Designing a minibinder against PatD

The target is the bacterial heterocyst frequency control protein PatD.

Target sequence: MNAAGRWQGKSMTQFESCEQMPTLPPEYFQTYQQLQQQVTEVSQAIAENKNSASLKATVADLQTFFQTHVWILDLDELDPAVAHQVQSFNVEIDKQLRLLSMDVMFLHAAKQATTTEQRLNHMRDRLTLLLRYCHGLLENR

Starting binder: SSRANRRLIRRLLAQLEDLIEAHSQVSDEEERRAFREEGQRIFEQILRLAGLNPEARQHGDDGDSGEVRAAARYAKKLFAQ

A model of the two together, with the target as the first chain:
Amino acid sequence: MNAAGRWQGKSMTQFESCEQMPTLPPEYFQTYQQLQQQVTEVSQAIAENKNSASLKATVADLQTFFQTHVWILDLDELDPAVAHQVQSFNVEIDKQLRLLSMDVMFLHAAKQATTTEQRLNHMRDRLTLLLRYCHGLLENR
Amino acid sequence: SSRANRRLIRRLLAQLEDLIEAHSQVSDEEERRAFREEGQRIFEQILRLAGLNPEARQHGDDGDSGEVRAAARYAKKLFAQ
Repeated sequence: MNAAGRWQGKSMTQFESCEQMPTLPPEYFQTYQQLQQQVTEVSQAIAENKNSASLKATVADLQTFFQTHVWILDLDELDPAVAHQVQSFNVEIDKQLRLLSMDVMFLHAAKQATTTEQRLNHMRDRLTLLLRYCHGLLENR
Repeated sequence: SSRANRRLIRRLLAQLEDLIEAHSQVSDEEERRAFREEGQRIFEQILRLAGLNPEARQHGDDGDSGEVRAAARYAKKLFAQ
């Protein structure tokens, strides 16, 4: 019981999330800010009803950025607890980006409107999850 | 650097494996062709990255050489359709 009268769930969550996550060095933080921006650009392209070729190109740009700037980050210089968490996020981001690439490949090949909308919905779900991963890395600095 | 190239090759191999799996689930010929074309682009990228590592090609005992051979097997399977 909170002797101070605070809500236990709120106090414990705020206390743990606010002070216990080690911060990312600035160059790592900036890299994930750029990744978040690239993910947002794909979401924006879907919201703007861009055609499948344009969406494929935008997803390819996101994949290239992840491969060349994020996936190859040297984590050995980070505090081990930070490095472990970053690695875990990168593995999950990689998984979702690979699935996103498959969705856009199916979307680009699709012939029917119902198949197209199903793929767009899958892409929206993956982009939502990707933004949550980026948010988790950026908010816990 | 050689370490960065190996990490990139491994990721591209995982993407190629994903394409092979997706291709096996698709019956529409235009969709199958799109997957094969993408697979060829990824395979070519793997070859370029491996070509930038002369030590791996010369000795054949580096992970790059084994990963290129694995990529060739995956690509052959995908394009045999």

All structures and effects on binding here are computed predictions, not measurements.

1. Problem: What happens when the starting binder, the first incumbent, receives Gln15→Asn/Phe35→Tyr in helices 1 and 2? Solution: The mutant is a far poorer predicted binder, with no reliable placement on the target. Gln15 only grazes PatD, whereas Phe35 rests against the target's Met102, Met105 and Phe106. An added hydroxyl may suit that nonpolar patch badly, though shortening residue 15 could also matter.

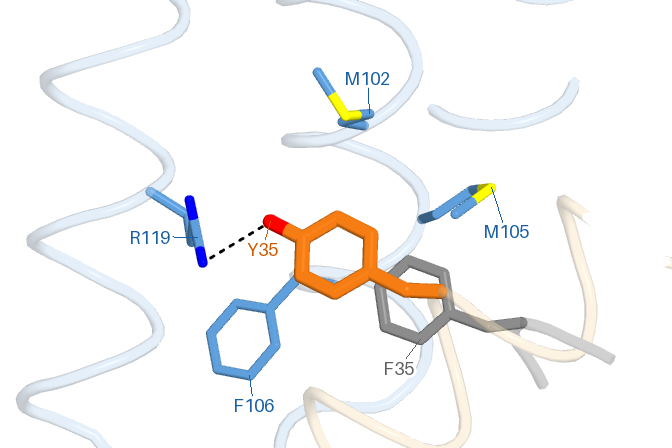
Phe35→Tyr beside target Met102, Met105 and Phe106, with the old side chain gray, the new one orange and target residues blue. Only one of the repeated predictions is pictured each time, with dashes for its possible hydrogen bonds; the description keeps to bonds found in a majority of the models.

2. Problem: How does Arg7→Val/Arg11→Asn, in helix 1, fare? Solution: It is expected to reduce affinity greatly. In the incumbent, Arg7 hydrogen-bonds to the backbone of target Trp71, while Arg11 bonds to target Gln63 and Gln67 and forms a salt bridge with Asp94. The short, uncharged replacements probably cannot reach these partners, and the binding mode becomes uncertain.

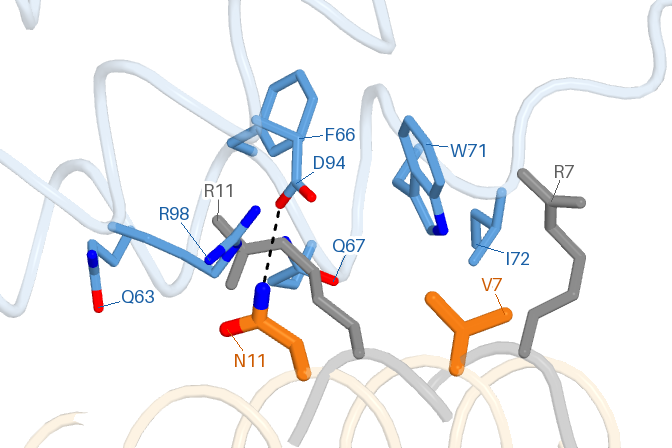
Arg7→Val/Arg11→Asn near target Gln63, Gln67, Trp71 and Asp94.

3. Problem: What about Arg7→Trp/Arg11→Thr? Solution: This pair scores far below the incumbent and finds no dependable orientation. Tryptophan offers a broad ring to target Trp71, but lacks arginine's flexible reach. Threonine is presumably too short to bond with target Gln63 and cannot replace the salt bridge to Asp94.

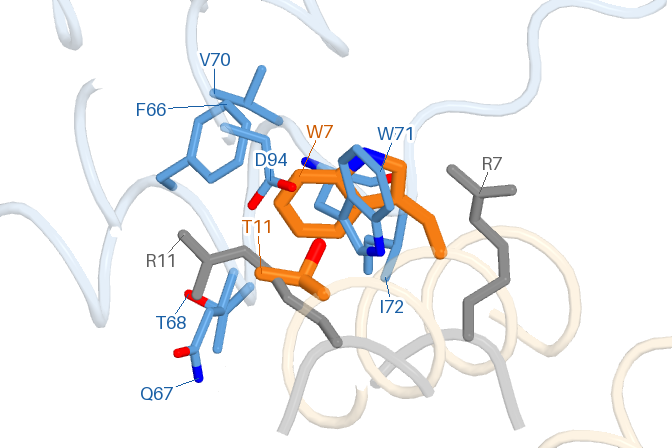
Arg7→Trp/Arg11→Thr laid onto the incumbent's pose, near target Gln67, Trp71 and Asp94.

4. Problem: What does Arg11→Phe/Gln15→Lys do in helix 1? Solution: It brings a large predicted loss. Phenylalanine can make none of Arg11's polar bonds, and lysine puts a positive charge where Gln15 brushes target Arg98. Either could explain why the mutant cannot be placed with confidence.

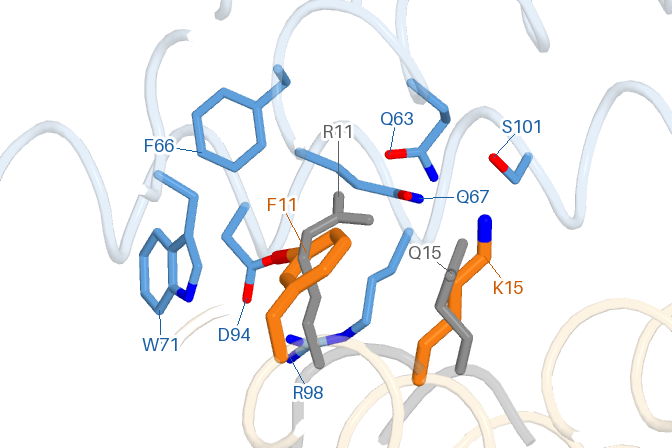
Arg11→Phe/Gln15→Lys near target Gln63, Gln67, Asp94 and Arg98.

5. Problem: How does Arg7→Glu/Arg11→Lys compare with the incumbent? Solution: It is computed to be strongly unfavorable, leaving the complex poorly defined. Lysine keeps the charge of Arg11 but has less capacity to bridge several partners. Glutamate cannot donate a hydrogen bond to the backbone of target Trp71 as arginine can.

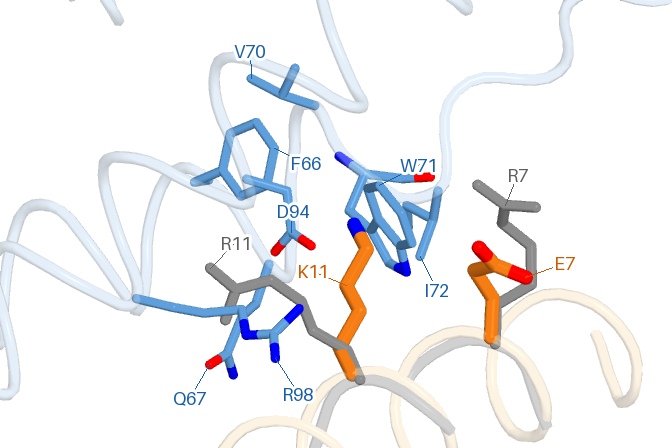
Arg7→Glu/Arg11→Lys laid onto the incumbent's pose, near target Gln67, Trp71 and Asp94.

6. Problem: What follows from Leu8→Ile/Arg11→Phe in helix 1? Solution: Predicted affinity falls sharply, and no convincing complex emerges. Leu8 lies against target Gln67 and Ile72, where isoleucine's earlier branching may alter the fit. Phe11 again removes the bonds to target Gln63, Gln67 and Asp94, plausibly the greater cost.

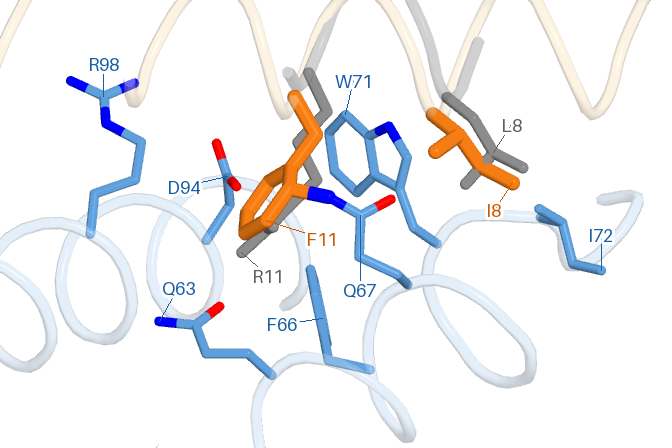
Leu8→Ile/Arg11→Phe near target Gln63, Gln67, Ile72 and Asp94.

7. Problem: What is the effect of Leu8→Ser/Gln15→Trp, also in helix 1? Solution: The mutant ranks far below the incumbent in predicted binding, and its position is unresolved. Serine gives up leucine's nonpolar contact with target Gln67 and Ile72. Tryptophan may be too bulky where Gln15 skims target Gln63, Arg98 and Ser101.

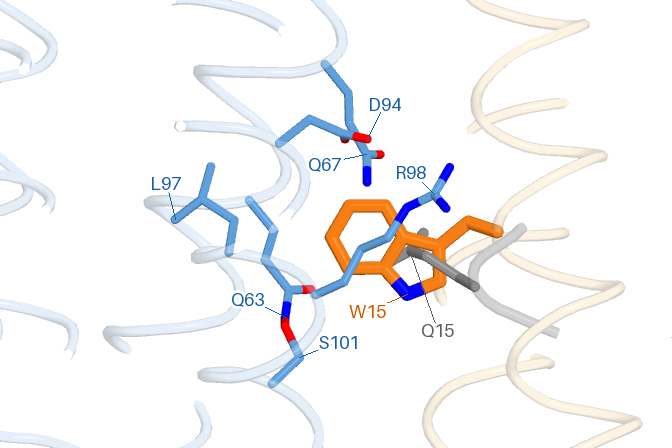
Gln15→Trp near target Gln63, Gln67, Arg98 and Ser101.

8. Problem: What does Arg11→Tyr/Ala22→Gly do in helix 1? Solution: It is expected to enhance affinity greatly and becomes the incumbent. Tyr11 gives up the salt bridge to target Asp94, but lies against Gln63 and Gln67 and hydrogen-bonds to Gln63 and Ser101. Gly22 only brushes target Phe106, which alanine contacted more fully. Binder Arg7 now bonds to target Gln67 instead of the Trp71 backbone, and binder Arg3 leaves Asp76 for Ile72. A rigid ring with a hydroxyl tip may suit this polar site, which would fit the losses with Phe11. Those mutants had other mutations too, however, and glycine's share here is unknown.

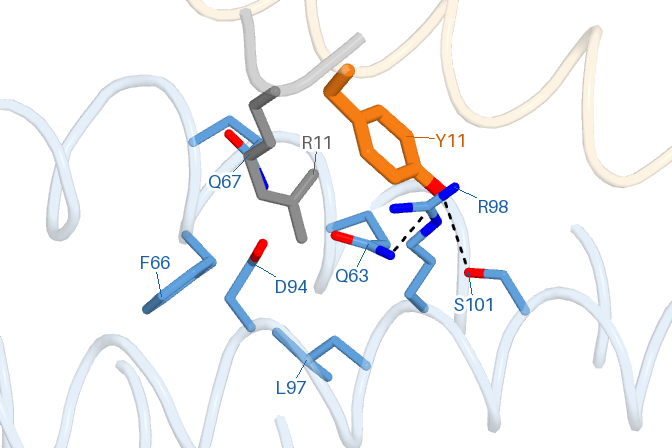
Arg11→Tyr near target Gln63, Gln67 and Ser101.

9. Problem: How does the new incumbent respond to Leu8→Asn/Phe35→Val? Solution: The result is a large predicted loss, with no trustworthy docking. Leu8 now meets target Thr68, and Phe35 covers target Met105, Phe106 and Ala109. Making the first polar and shrinking the second probably weakens nonpolar contact on both helices.

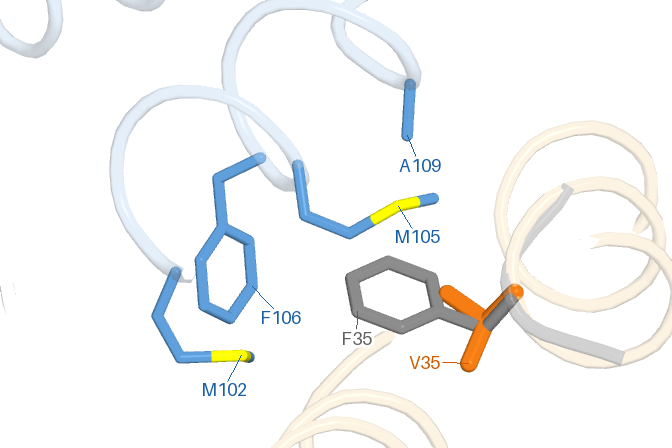
Phe35→Val laid onto the incumbent's pose, near target Met105, Phe106 and Ala109.

10. Problem: What comes of Ala34→Val/Phe79→Glu, in helices 2 and 3? Solution: This is a better predicted binder, and both mutations are carried forward. Ala34 touches target Ala109, while the larger valine also reaches Met105. Binder Leu19 gains contact with target Met102. Fuller coverage of the nonpolar patch is a plausible cause, but residue 79, which has no lasting contact in either form, could act through the binder's fold.

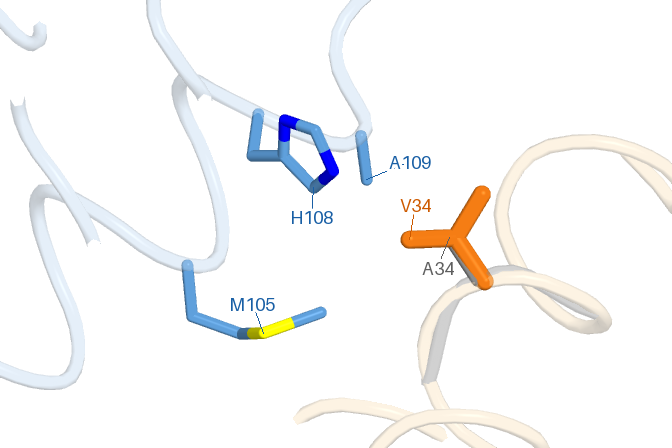
Ala34→Val beside target Met105, His108 and Ala109.

11. Problem: How does Ala14→Arg/Gln45→Arg, in helices 1 and 2, perform? Solution: It scores about level with the incumbent, which stays. Where alanine only grazed target Arg98, Arg14 lies against that like charge and forms a salt bridge with Asp94. Arg45 adds a hydrogen bond to target Gln67, while binder Arg7 trades its bond there for one to the Trp71 backbone. The gains may be offset by repulsion and these rearrangements.

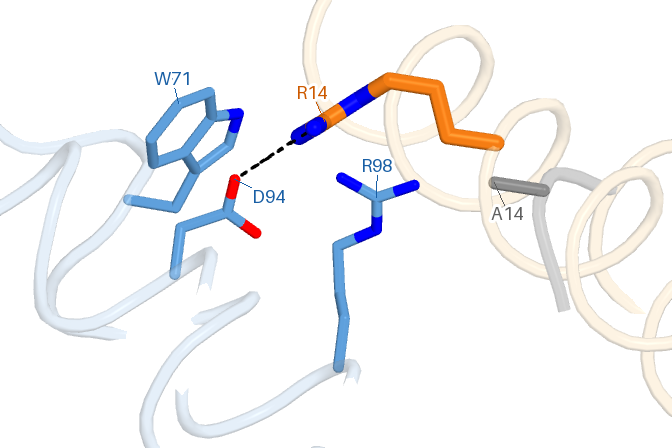
Ala14→Arg near target Trp71, Asp94 and Arg98.

12. Problem: And Ala4→Asp/Ala14→Arg, both in helix 1? Solution: The combination is computed to be unfavorable. Arg14 again pairs with target Asp94 beside Arg98, and Asp4 keeps alanine's contact with target Thr68. However, binder Tyr11 loses its hydrogen bonds to Gln63 and Ser101, and binder Arg7 its bond to Gln67. The comparison with mutant 11 casts suspicion on the charge at position 4, although Arg45 is also absent here.

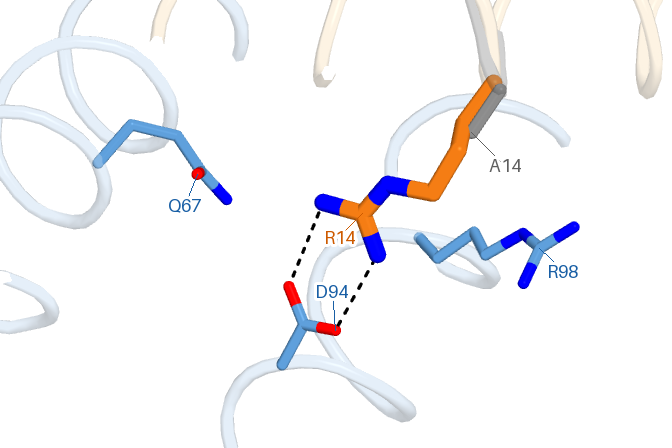
Ala14→Arg near target Gln67, Asp94 and Arg98.

13. Problem: What does Leu8→Phe/Ala14→Leu do in helix 1? Solution: It is expected to reduce affinity considerably. Phe8 adds target Gln67 to leucine's contacts with Thr64 and Thr68, and Leu14 settles against target Arg98. Yet binder Arg3, Arg7 and Leu19 lose close contact with target Ile72, Gln67 and Met102, respectively. The extra bulk may push the helix out of position.

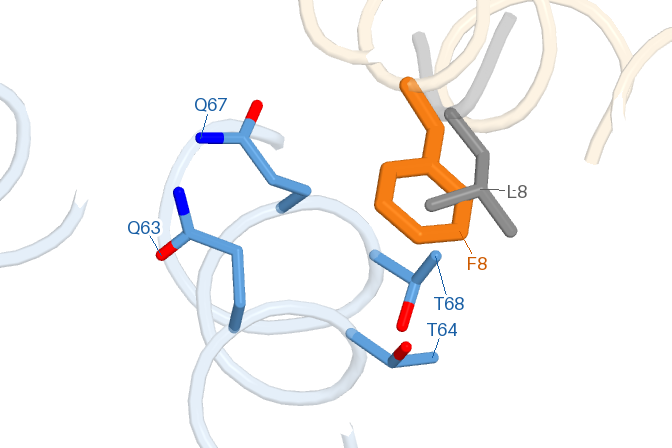
Leu8→Phe near target Thr64, Gln67 and Thr68.

14. Problem: What is the outcome of Tyr11→Glu/Arg41→Gln, in helices 1 and 2? Solution: The mutant scores far below the incumbent and has no well-defined binding mode. Glutamine removes a positive charge close to target Lys56, which should in principle be helpful. The likelier cause is the loss of Tyr11, since glutamate lacks both its ring and the hydroxyl that bonds to target Gln63 and Ser101.

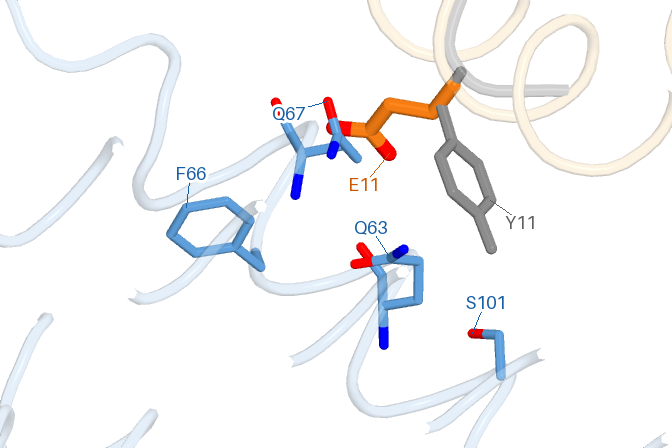
Tyr11→Glu laid onto the incumbent's pose, near target Gln63, Gln67 and Ser101.

15. Problem: How does Arg3→Ile/Arg7→Lys, early in helix 1, fare? Solution: It is a much poorer predicted binder. Ile3 does not keep Arg3's contact with Ile72 in the target's loop. Lys7 touches Ile72 but gives up Arg7's hydrogen bond to target Gln67 and its contact with Trp71. Positive charge alone therefore seems insufficient to hold this end of the helix.

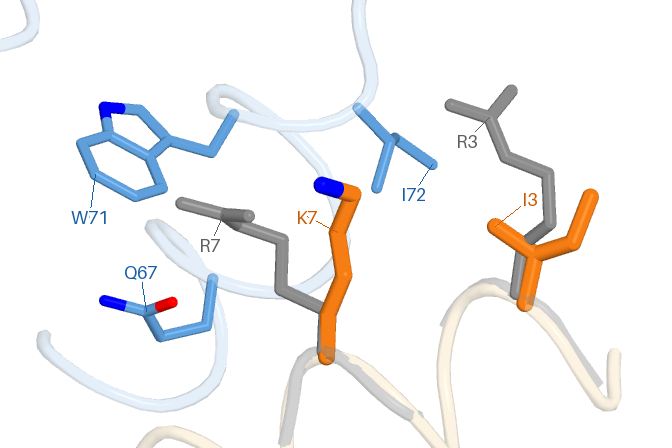
Arg3→Ile/Arg7→Lys near target Gln67, Trp71 and Ile72.

16. Problem: What happens with Ala4→Val/Leu19→Tyr in helix 1? Solution: A large predicted loss follows. Tyr19 keeps leucine's contacts with target Met102 and Met105 and adds a hydrogen bond to Ser101, while residue 4 moves from target Thr68 to Ile72. Binder Arg3 loses Ile72, Arg7 no longer lies along Gln67, and Leu8 shifts from Thr64 to Gln67. The larger side chains may displace the helix at a cost the new bond cannot repay.

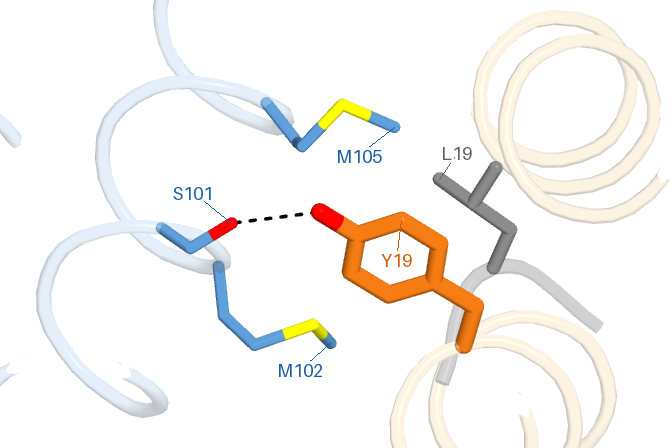
Leu19→Tyr beside target Ser101, Met102 and Met105.

17. Problem: What does Ala14→Val/Ala75→Leu, in helices 1 and 3, do? Solution: It is computed to be favorable and becomes the incumbent. Val14 rests against target Arg98, which alanine hardly reached, and binder Glu38 gains contact with target Lys56. A compact nonpolar group may suit the hydrocarbon stem of Arg98, although Leu14 also reached it in a mutant that scored poorly. Residue 75 stays clear of the target, so contacts cannot explain any part it plays.

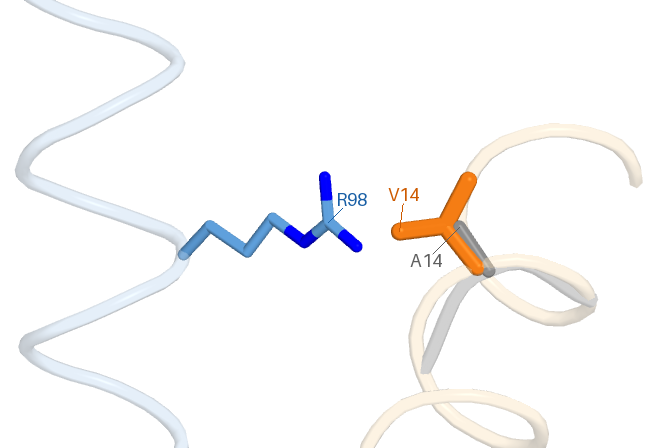
Ala14→Val beside target Arg98.

18. Problem: What is the effect of Arg7→Met/Leu19→Val in helix 1? Solution: Predicted affinity drops steeply. Met7 retains contact with target Ile72, but loses Trp71 and the hydrogen bond to Gln67. Val19 no longer reaches target Met105 and only skims Met102. Binder Tyr11 also shifts from target Gln63 toward Trp71, suggesting that the helix sits differently.

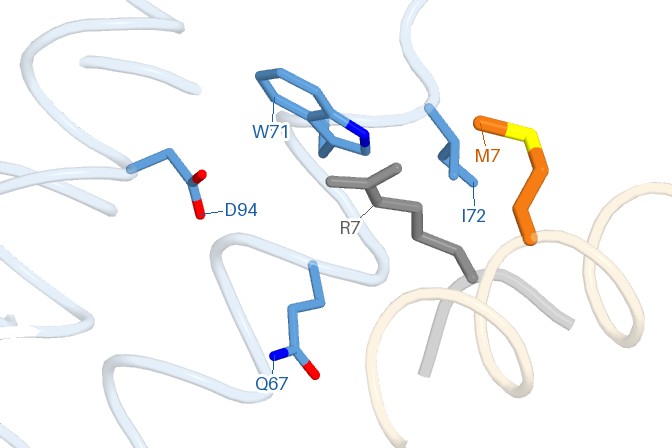
Arg7→Met near target Gln67, Trp71 and Ile72.

The best design is mutant 17, which carries Arg11→Tyr/Ala14→Val/Ala22→Gly/Ala34→Val/Ala75→Leu/Phe79→Glu. It is a far better predicted binder than the start, and its interface is modelled with confidence.

Final binder: SSRANRRLIRYLLVQLEDLIEGHSQVSDEEERRVFREEGQRIFEQILRLAGLNPEARQHGDDGDSGEVRAAARYLKKLEAQ

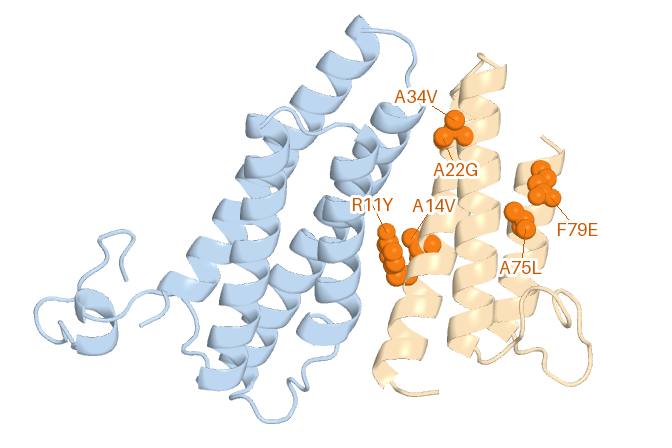
The whole final complex, with the target pale blue, the binder pale orange and side chains that differ from the start as orange spheres.

What does PatD want from a binder? On helix 1, the predictions favor Tyr11, bonding to target Gln63 and Ser101, and Arg7, bonding to Gln67 beside Trp71 and Ile72. They favor modest nonpolar side chains around these: Ala4 and Leu8 at the target's Thr64 and Thr68, Val14 at Arg98, and Leu19 at Met105. On helix 2, they favor aromatic Phe35 and compact Val34 over the target's patch of Met105, Phe106 and Ala109. Binder Asp18, Asp28 and Glu38 form modelled salt bridges with target Arg98, Lys111 and Lys56, respectively, though no mutant tests them.

The predictions argue against replacing Arg7, Tyr11 or Phe35, making position 8 polar or bulkier, resizing Leu19, or putting a negative charge at position 4. Mutations always come in pairs, so each single-position preference remains an inference. Overall, the predictions favor small additions that preserve the existing fit over new contacts that disturb it.